Designing an antibody Fv against a Paraburkholderia pilus assembly protein

The target, a pilus assembly protein from Paraburkholderia: MPAATELGHTFELQAGLSLEQQLQSWAHDAGWTLTWNLTDDWVVPGNKSYGTDFAQAAQQVIEQAANNGADIRADLYSGNRSLVVHQAGAVR

The starting Fv, numbered sequentially along each chain: VH: EVQLVESGGGLVQPKGSLKLSCAASGFTFSDYDMNWVRQAPGKGLEWVARIRSKASGYVTYYADSVKDRFTISRDDSQSMLYLQMNNLKTEDTAMYYCVRTHRSYWGQGTSVTVSS VL: DIQMTQSPASLSASVGETVTITCRASGNSDLFVAWFQQKQGKSPQLLVYNGNKLADGVPSRFSGSGSGTQYSLKINSLQPEDFGSYYCQHNLSDTHTFGGGTKLEIK

This is the structural model for those sequences.
Amino acid sequence: MPAATELGHTFELQAGLSLEQQLQSWAHDAGWTLTWNLTDDWVVPGNKSYGTDFAQAAQQVIEQAANNGADIRADLYSGNRSLVVHQAGAVR
Amino acid sequence: EVQLVESGGGLVQPKGSLKLSCAASGFTFSDYDMNWVRQAPGKGLEWVARIRSKASGYVTYYADSVKDRFTISRDDSQSMLYLQMNNLKTEDTAMYYCVRTHRSYWGQGTSVTVSS
Amino acid sequence: DIQMTQSPASLSASVGETVTITCRASGNSDLFVAWFQQKQGKSPQLLVYNGNKLADGVPSRFSGSGSGTQYSLKINSLQPEDFGSYYCQHNLSDTHTFGGGTKLEIK
């Protein structure tokens, strides 16, 4: 697989597969660590392509899920190439 | 328990103004994006406006049908969402709902009737 | 802007039947679609989010599915409390769109 070059790997979600497993595969390919601090996972309902930047692509996916009802967010730690997905801070 | 209670609806003449309020409780209001959604009598749901959370810089978005006439705002210290409606038209007649993003909690609505 | 074309606009069915409601996005669609139920005289309630996750308290006879620009809500073994209106919703960070709605009536 080409390194993350300008001709680069496009991150794509495939319908019918685990969201977490796909994002973990994206992270592995991009040299990032993805921490999934949730007990929930989703089966991706449709195919969709995202860009070539892992952090931006993963954040878009998590924001889309949050906008559509999931109570989750992603925190980005660029210095360590780490992305943490967890429940949004709401309680009560 | 998450609760959203709208108020401020009523009868108003065309070209008039009205300000709607939504009182929020049961969650940390400043952490959430908030929306107004309306439903004209006998019609479907129409998204009206969104204001982003504090962390997202309070950025606002509007449906084309209300842009430049409606202003969404919030007061996080009082957990209040607002909709200032100016230059009202008969087609703005609807039930107006306050809606939280994330699990999409809805209030009971406040009725606005624009009629001469 | 993305339009959501929801069909059918109305549907008559009997208790115990299975029905399917569909939404089609006109273009660049969010990966995830939400479904709402609105009973007469009440505010809408979330049924399905992120395409196929049931909201808390929603019976398993409801299911969502979809691929590309086509999304479906299926209701197996209709119950009397299921009659009402159903809406799909597509959300982007800057815009939100509802389908035109489906009124589900008792036959």
């Amino acid at each position: 697989m080409p390194a993350a070059t300008e001709l680069g790997h496009t991150f794509e979600l495939q319908a019918g597969l685990s969201l977490e497993q796909q994002l973990q595969s994206w992270a592995h390919d991009a040299g990032w660590t993805l921490t999934w601090n949730l007990t929930d996972d989703w089966v991706v309902p449709g195919n969709k392509s995202y860009g070539t930047d892992f952090a931006q692509a993963a954040q878009q996916v998590i924001e889309q899920a949050a906008n559509n009802g999931a109570d989750i967010r992603a925190d980005l730690y660029s210095g360590n190439r780490s992305l943490v997905v967890h429940q949004a801070g709401a309680v009560r | 328990e998450v609760q959203l209670v709208e108020s401020g609806g009523g009868l108003v003449q065309p070209k008039g103004s009205l300000k709607l309020s939504c009182a929020a409780s049961g969650f940390t209001f400043s952490d959430y994006d908030m929306n107004w959604v309306r439903q004209a009598p006998g019609k479907g749901l129409e998204w009206v406006a969104r204001i982003r959370s504090k962390a997202s810089g309070y950025v606002t978005y509007y449906a084309d049908s209300v842009k430049d006439r409606f202003t969404i705002s919030r007061d996080d210290s009082q957990s209040m969402l607002y909709l200032q409606m100016n230059n009202l038209k008969t087609e703005d007649t609807a039930m107006y709902y306050c809606v939280r993003t994330h699990r999409s909690y809805w209030g009971q609505g406040t009725s606005v009737t624009v009629s001469s | 802007d993305i339009q959501m074309t929801q069909s059918p606009a109305s549907l008559s069915a009997s208790v115990g039947e299975t029905v399917t409601i569909t939404c089609r996005a006109s273009g660049n669609s969010d990966l995830f679609v939400a479904w709402f139920q609105q009973k007469q005289g009440k505010s809408p309630q979330l049924l399905v989010y992120n395409g196929n996750k049931l909201a808390d308290g929603v019976p398993s006879r409801f299911s969502g599915s979809g691929s590309g620009t086509q999304y479906s809500l299926k209701i197996n073994s209709l119950q009397p409390e299921d009659f009402g209106s159903y809406y799909c919703q597509h959300n982007l960070s800057d815009t939100h769109t509802f389908g035109g709605g489906t009124k589900l009536e008792i036959k």

Every structure and binding outcome here comes from prediction, and none from experiment.

1. The first edit is F to L at light-chain position 32, in CDR-L1. F32 rests against target P45, Q64, A65 and N68. The prediction would seem to put affinity lower, so the starting Fv remains the working design. The variant has no reliable pose, but leucine may be too small to cover the same surface.

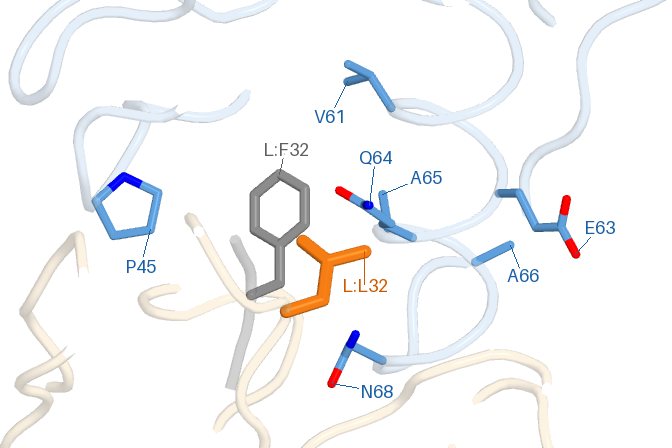
Light-chain F to L at position 32, with the old side chain gray, the new one orange, and target residues including P45, Q64 and N68 blue. Each close-up shows one of several predicted models, with close polar atoms joined by dashes; the text goes by what most predictions agree on, which may be fewer bonds.

2. Next comes Y to R at light-chain position 49, a framework site lying against target G69 and A70. It seems from the model that the variant binds less strongly than the working design, and the edit is dropped. Its placement is uncertain; a flat ring plausibly suits these small, uncharged residues better than a flexible cation.

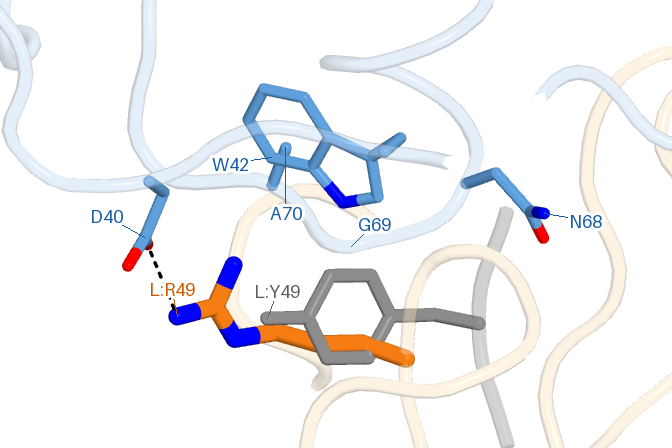
Light-chain Y to R at position 49, with target W42, G69 and A70.

3. This step makes S to R at light-chain position 93, in CDR-L3, where serine only grazes target N67. Assessed for binding, the variant is predicted to be weaker than the working design, so serine stays. No dependable pose emerges, leaving the loss unexplained.

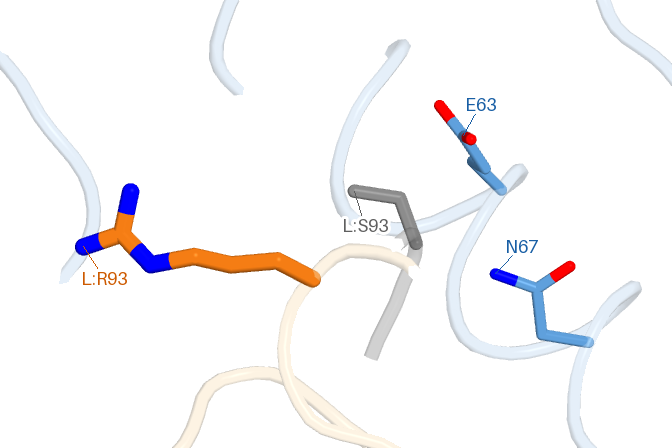
Light-chain S to R at position 93, overlaid on the earlier pose with target E63 and N67.

4. In the same loop, the edit is N to L at light-chain position 91. N91 touches target N67 and hydrogen-bonds to its backbone. Given leucine, the variant is expected to fall short of the working design and is set aside. Its contacts are unresolved, but a leucine side chain cannot hydrogen-bond, which may be the cost.

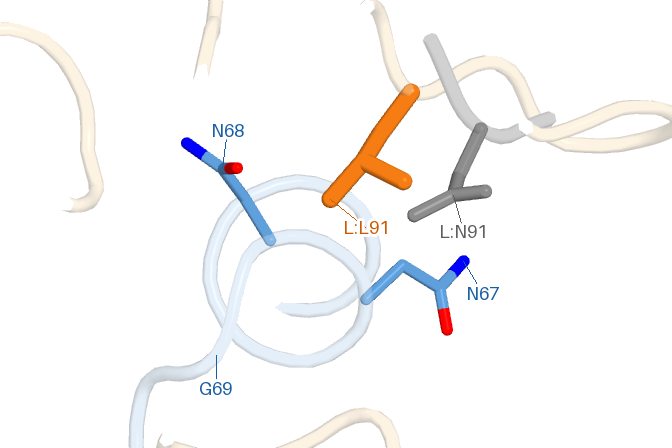
Light-chain N to L at position 91, with target N67, N68 and G69.

5. Now take N to L at light-chain position 50, in CDR-L2, where asparagine lies against target W42 and A65. According to the prediction, the variant binds far better, and it becomes the working design. L50 keeps those neighbours and adds packing and a backbone hydrogen bond with target N68. An indole ring and an alanine methyl probably favour a nonpolar partner over an amide. Other contacts shift too: heavy-chain T101 gains a hydrogen bond to target N67, while light-chain N91 moves its bond from the backbone of target N67 to that of Q64.

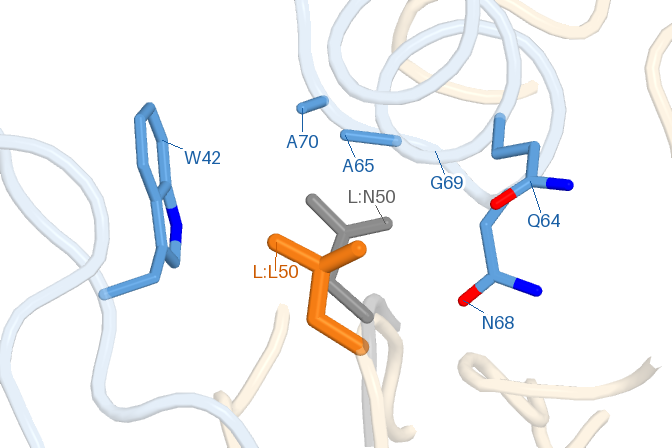
Light-chain N to L at position 50, with target W42, A65 and N68.

6. The edit is F to V at light-chain position 32, whose ring still spans target P45, Q64, A65 and N68. With valine, interaction is predicted to be strongly disfavoured, so phenylalanine stays. The variant cannot be placed reliably. As in step 1, a smaller aliphatic group probably leaves this patch poorly covered.

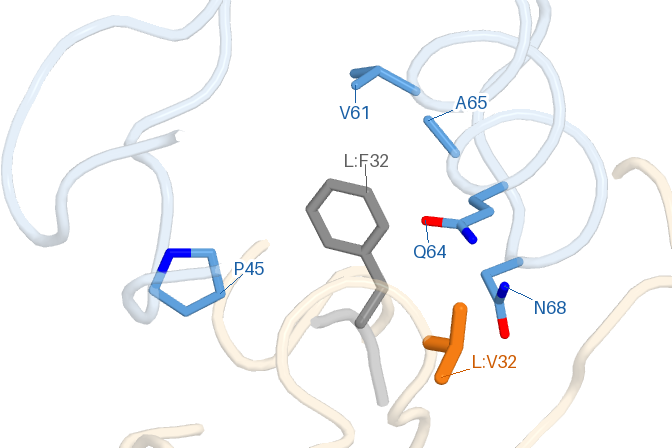
Light-chain F to V at position 32, with target P45, Q64, A65 and N68.

7. In CDR-H3, consider H to I at heavy-chain position 102. H102 touches target A66 and hydrogen-bonds to the backbone of target I72. The edit would seem to leave computed affinity much lower, and it is discarded. Isoleucine contacts target A66 and D71 but loses the hydrogen bond, and light-chain N91 loses its bonds to target Q64 and N68. Histidine may supply a polar anchor that steadies the wider interface.

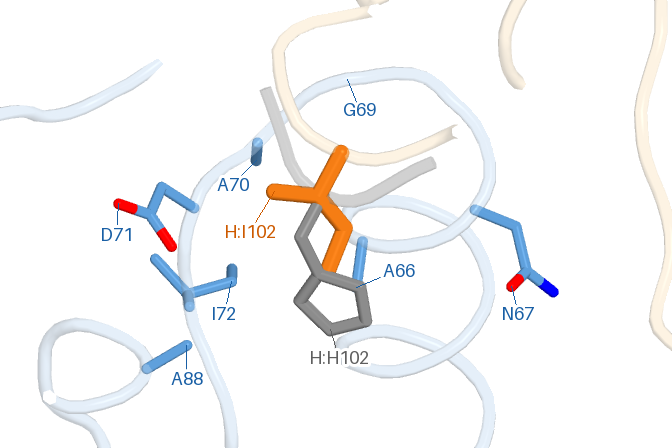
Heavy-chain H to I at position 102, with target A66, D71 and I72.

8. This step makes K to L at light-chain position 53, in CDR-L2, where lysine leans on target W42. In the model, the variant seems to bind much less strongly than the working design and is not kept. Leucine still touches W42, but light-chain Y49 no longer does, and light-chain N52 loses its hydrogen bond to the backbone of target V43. With target D40 and D41 nearby, removing a positive charge is a likely cause.

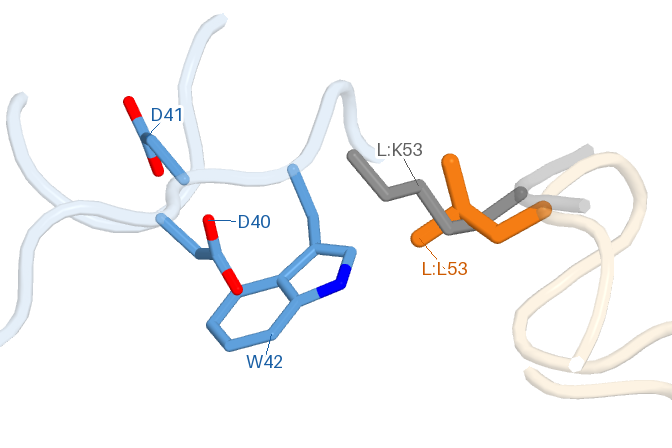
Light-chain K to L at position 53, with target D40, D41 and W42.

9. The edit is L to W at light-chain position 31, in CDR-L1. L31 contacts target V44, P45, G46, K48 and Y50. When binding is computed, the variant is weaker than the working design, so leucine stays. Tryptophan reaches target L13 and keeps V44 and P45, but leaves G46, K48 and Y50. Light-chain F32 also loses target A65, suggesting that the bulky ring disturbs its neighbour's fit.

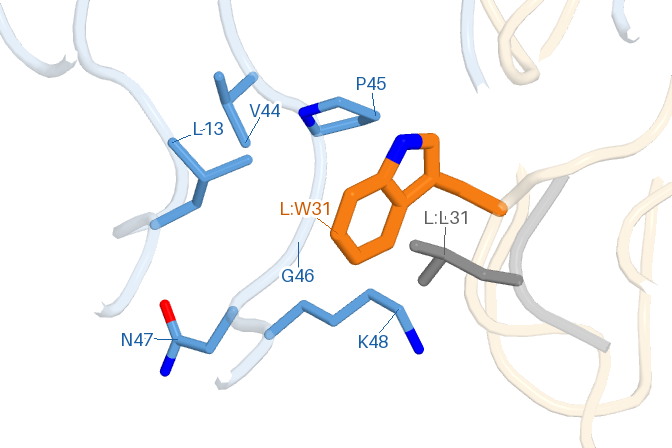
Light-chain L to W at position 31, overlaid in the new pose with target L13, V44 and P45.

10. In CDR-H1, take D to W at heavy-chain position 31, where aspartate makes only glancing contact with target R73. Given this edit, the variant is expected to bind less well than the working design and is dropped. Tryptophan settles against target G89, while hydrogen bonds from heavy-chain T101 to target N67 and light-chain N91 to target Q64 disappear. The new packing may not repay these losses or the removal of an acid near R73.

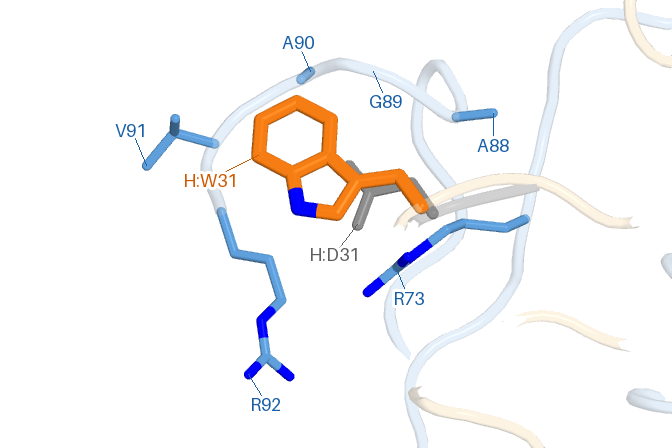
Heavy-chain D to W at position 31, with target R73, A88 and G89.

11. Next is L to A at light-chain position 50, where leucine meets target W42, A65 and N68. According to the prediction, the variant binds worse than the working design, and leucine is retained. Alanine touches W42 and has a backbone hydrogen bond with N68, but gives up packing against A65 and N68. Nonpolar character alone appears insufficient without the size to fill the space.

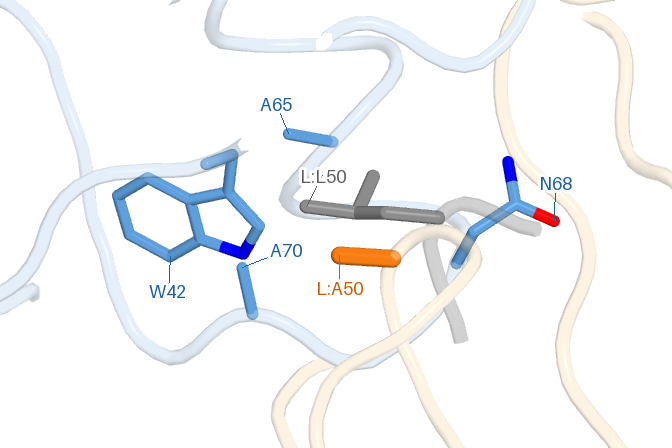
Light-chain L to A at position 50, with target W42, A65 and N68.

12. The edit is K to R at light-chain position 53, where lysine rests on target W42. With arginine, interaction is predicted to be favoured, and the variant becomes the working design. R53 keeps W42, adds a salt bridge to target D40 and hydrogen-bonds to the backbone of target D41. Its guanidinium group probably reaches these partners more readily, while preserving the charge that step 8 removes.

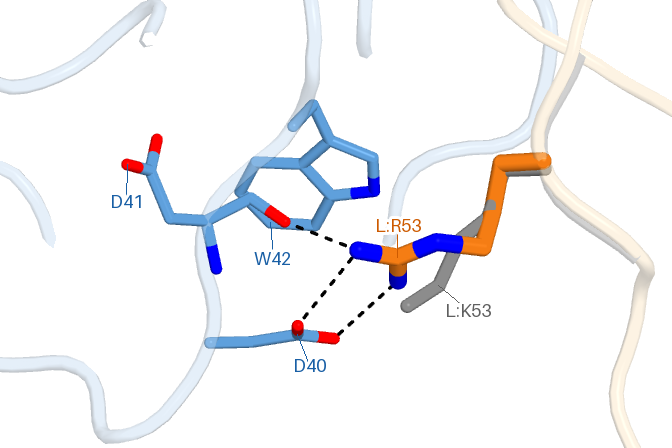
Light-chain K to R at position 53, with target D40, D41 and W42.

13. Consider L to I at light-chain position 31, where leucine now touches target G46, K48 and Y50. This would seem to leave predicted affinity higher, and the edit joins the working design. Isoleucine keeps G46 and K48 and trades Y50 for target P45. The residues are isomers, so shape is the likely difference: earlier branching may fit this target loop without tryptophan's bulk.

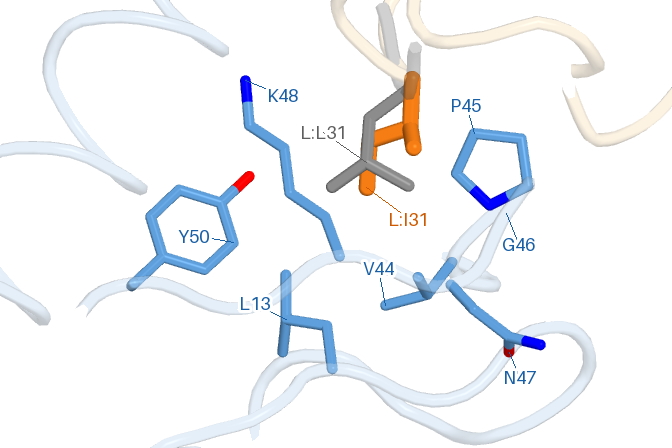
Light-chain L to I at position 31, with target P45, G46, K48 and Y50.

14. This step makes L to D at light-chain position 92, a CDR-L3 site with no consistent target contact. The modelled variant seems to bind about as strongly as the working design, which stays unchanged. D92 hydrogen-bonds to target N67 through its own backbone, so the acidic side chain itself may contribute little.

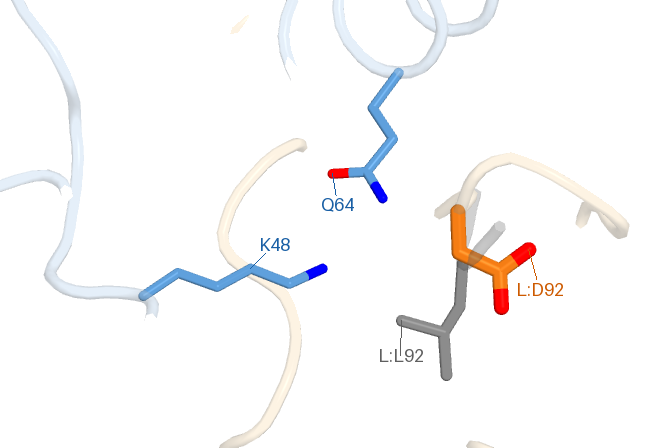
Light-chain L to D at position 92, with target K48 and Q64.

15. The edit F to L at light-chain position 32 is now made in the current working design. F32 still covers target P45, Q64, A65 and N68. Assessed for binding, the variant is predicted to be weaker, and phenylalanine stays. Of those partners, leucine holds only N68, and heavy-chain H102 loses its contacts with target D71, I72 and A88. Together with steps 1 and 6, this suggests that the ring bridges the target's loop and helix.

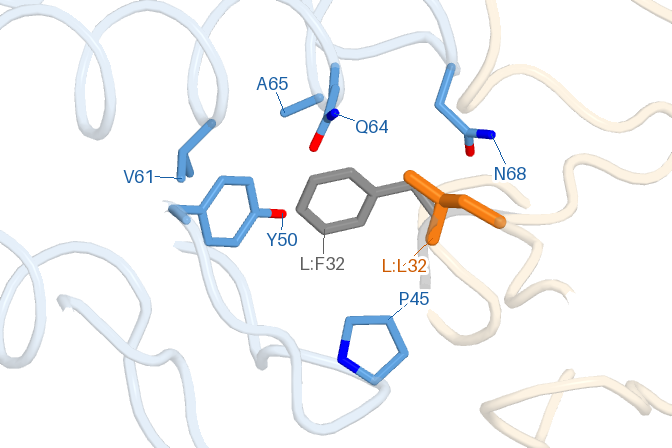
Light-chain F to L at position 32, with target P45, Q64, A65 and N68.

16. In CDR-H3, the edit is R to K at heavy-chain position 103. R103 forms a salt bridge with target D71 and a backbone-to-backbone hydrogen bond with target G69. Given lysine, the variant is expected to roughly equal the working design, so arginine stays. Lysine keeps the backbone bond and packing against D71 without the salt bridge, which may therefore add little.

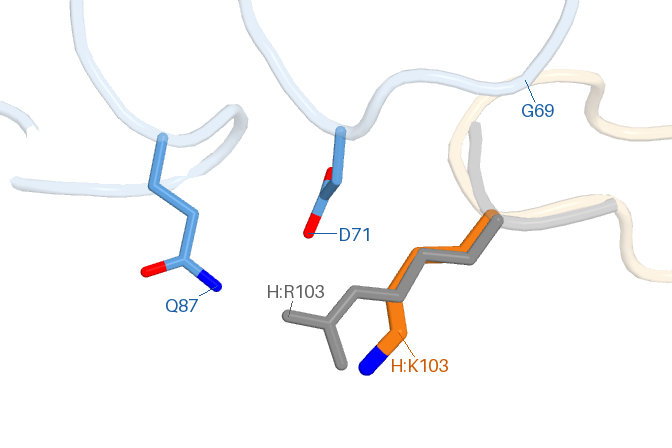
Heavy-chain R to K at position 103, with target G69, D71 and Q87.

17. Take H to Q at light-chain position 96, in CDR-L3, where histidine sits against target N67. According to the prediction, the variant binds much like the working design, and the edit is not adopted. Glutamine only brushes N67, suggesting that this packing is a minor contribution.

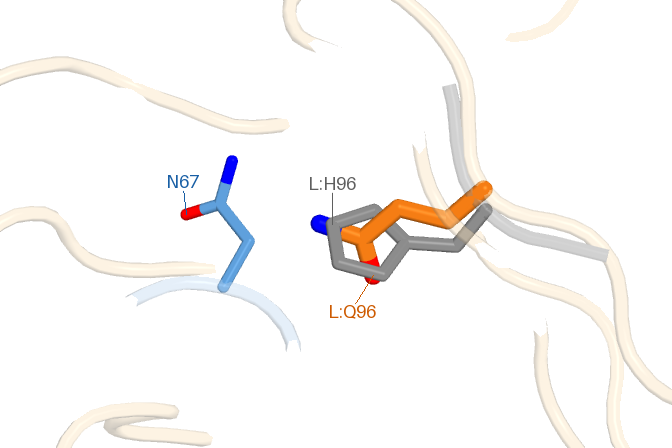
Light-chain H to Q at position 96, with target N67.

18. The edit is L to N at light-chain position 50, where leucine contacts target W42, A65 and N68. With asparagine, interaction is predicted to be strongly disfavoured, so leucine stays. Asparagine keeps A65 and the backbone bond to N68 but loses packing against W42 and N68, and heavy-chain Y32 lets go of target G89. As in steps 5 and 11, a sizeable nonpolar group appears to matter here.

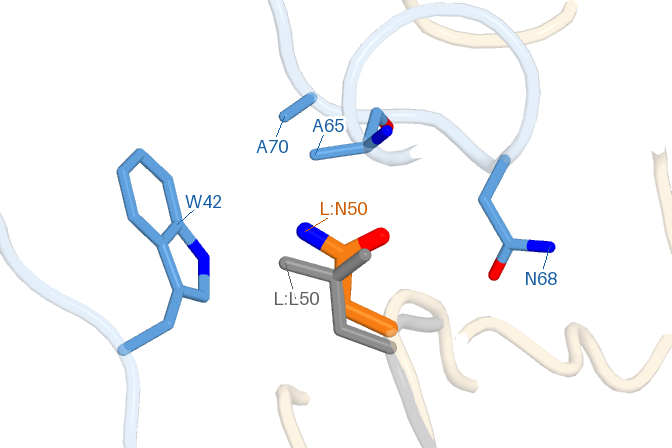
Light-chain L to N at position 50, with target W42, A65 and N68.

The best design overall carries three light-chain edits: L to I at position 31, N to L at position 50 and K to R at position 53. It is predicted to bind far better than the starting Fv, and its interface is modelled with confidence.

Its sequence: VH: EVQLVESGGGLVQPKGSLKLSCAASGFTFSDYDMNWVRQAPGKGLEWVARIRSKASGYVTYYADSVKDRFTISRDDSQSMLYLQMNNLKTEDTAMYYCVRTHRSYWGQGTSVTVSS VL: DIQMTQSPASLSASVGETVTITCRASGNSDIFVAWFQQKQGKSPQLLVYLGNRLADGVPSRFSGSGSGTQYSLKINSLQPEDFGSYYCQHNLSDTHTFGGGTKLEIK

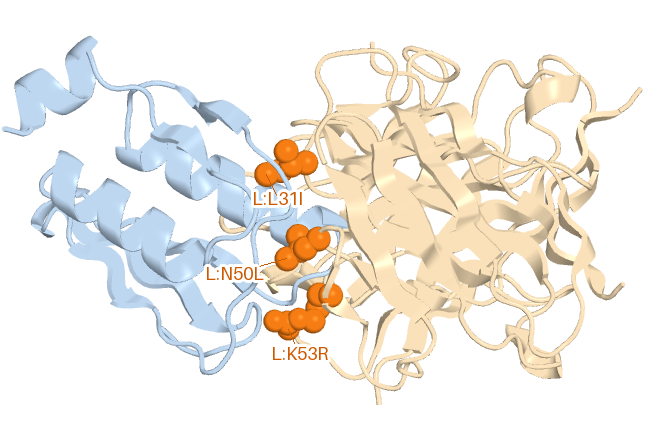
The whole final complex, with the target pale blue, the binder pale orange and the side chains that differ from the start as orange spheres.

For this target, the predictions favour closely fitted nonpolar packing from the light chain. That means an aromatic ring at position 32 between target P45 and the helix bearing Q64 to N68, leucine at 50 against target W42 and A65, and isoleucine at 31 along target P45, G46 and K48. Around this packing they favour polar anchors: arginine at light-chain 53 for target D40 and D41, asparagine at light-chain 91 for the target helix, and histidine at heavy-chain 102 for the backbone of target I72. They tolerate lysine at heavy-chain 103, aspartate at light-chain 92 and glutamine at light-chain 96.

The predictions argue against shrinking light-chain F32, making light-chain position 50 small or polar, and replacing the polar anchors with aliphatic residues. They also disfavour tryptophan at position 31 of either chain, and arginine at light-chain positions 49 and 93.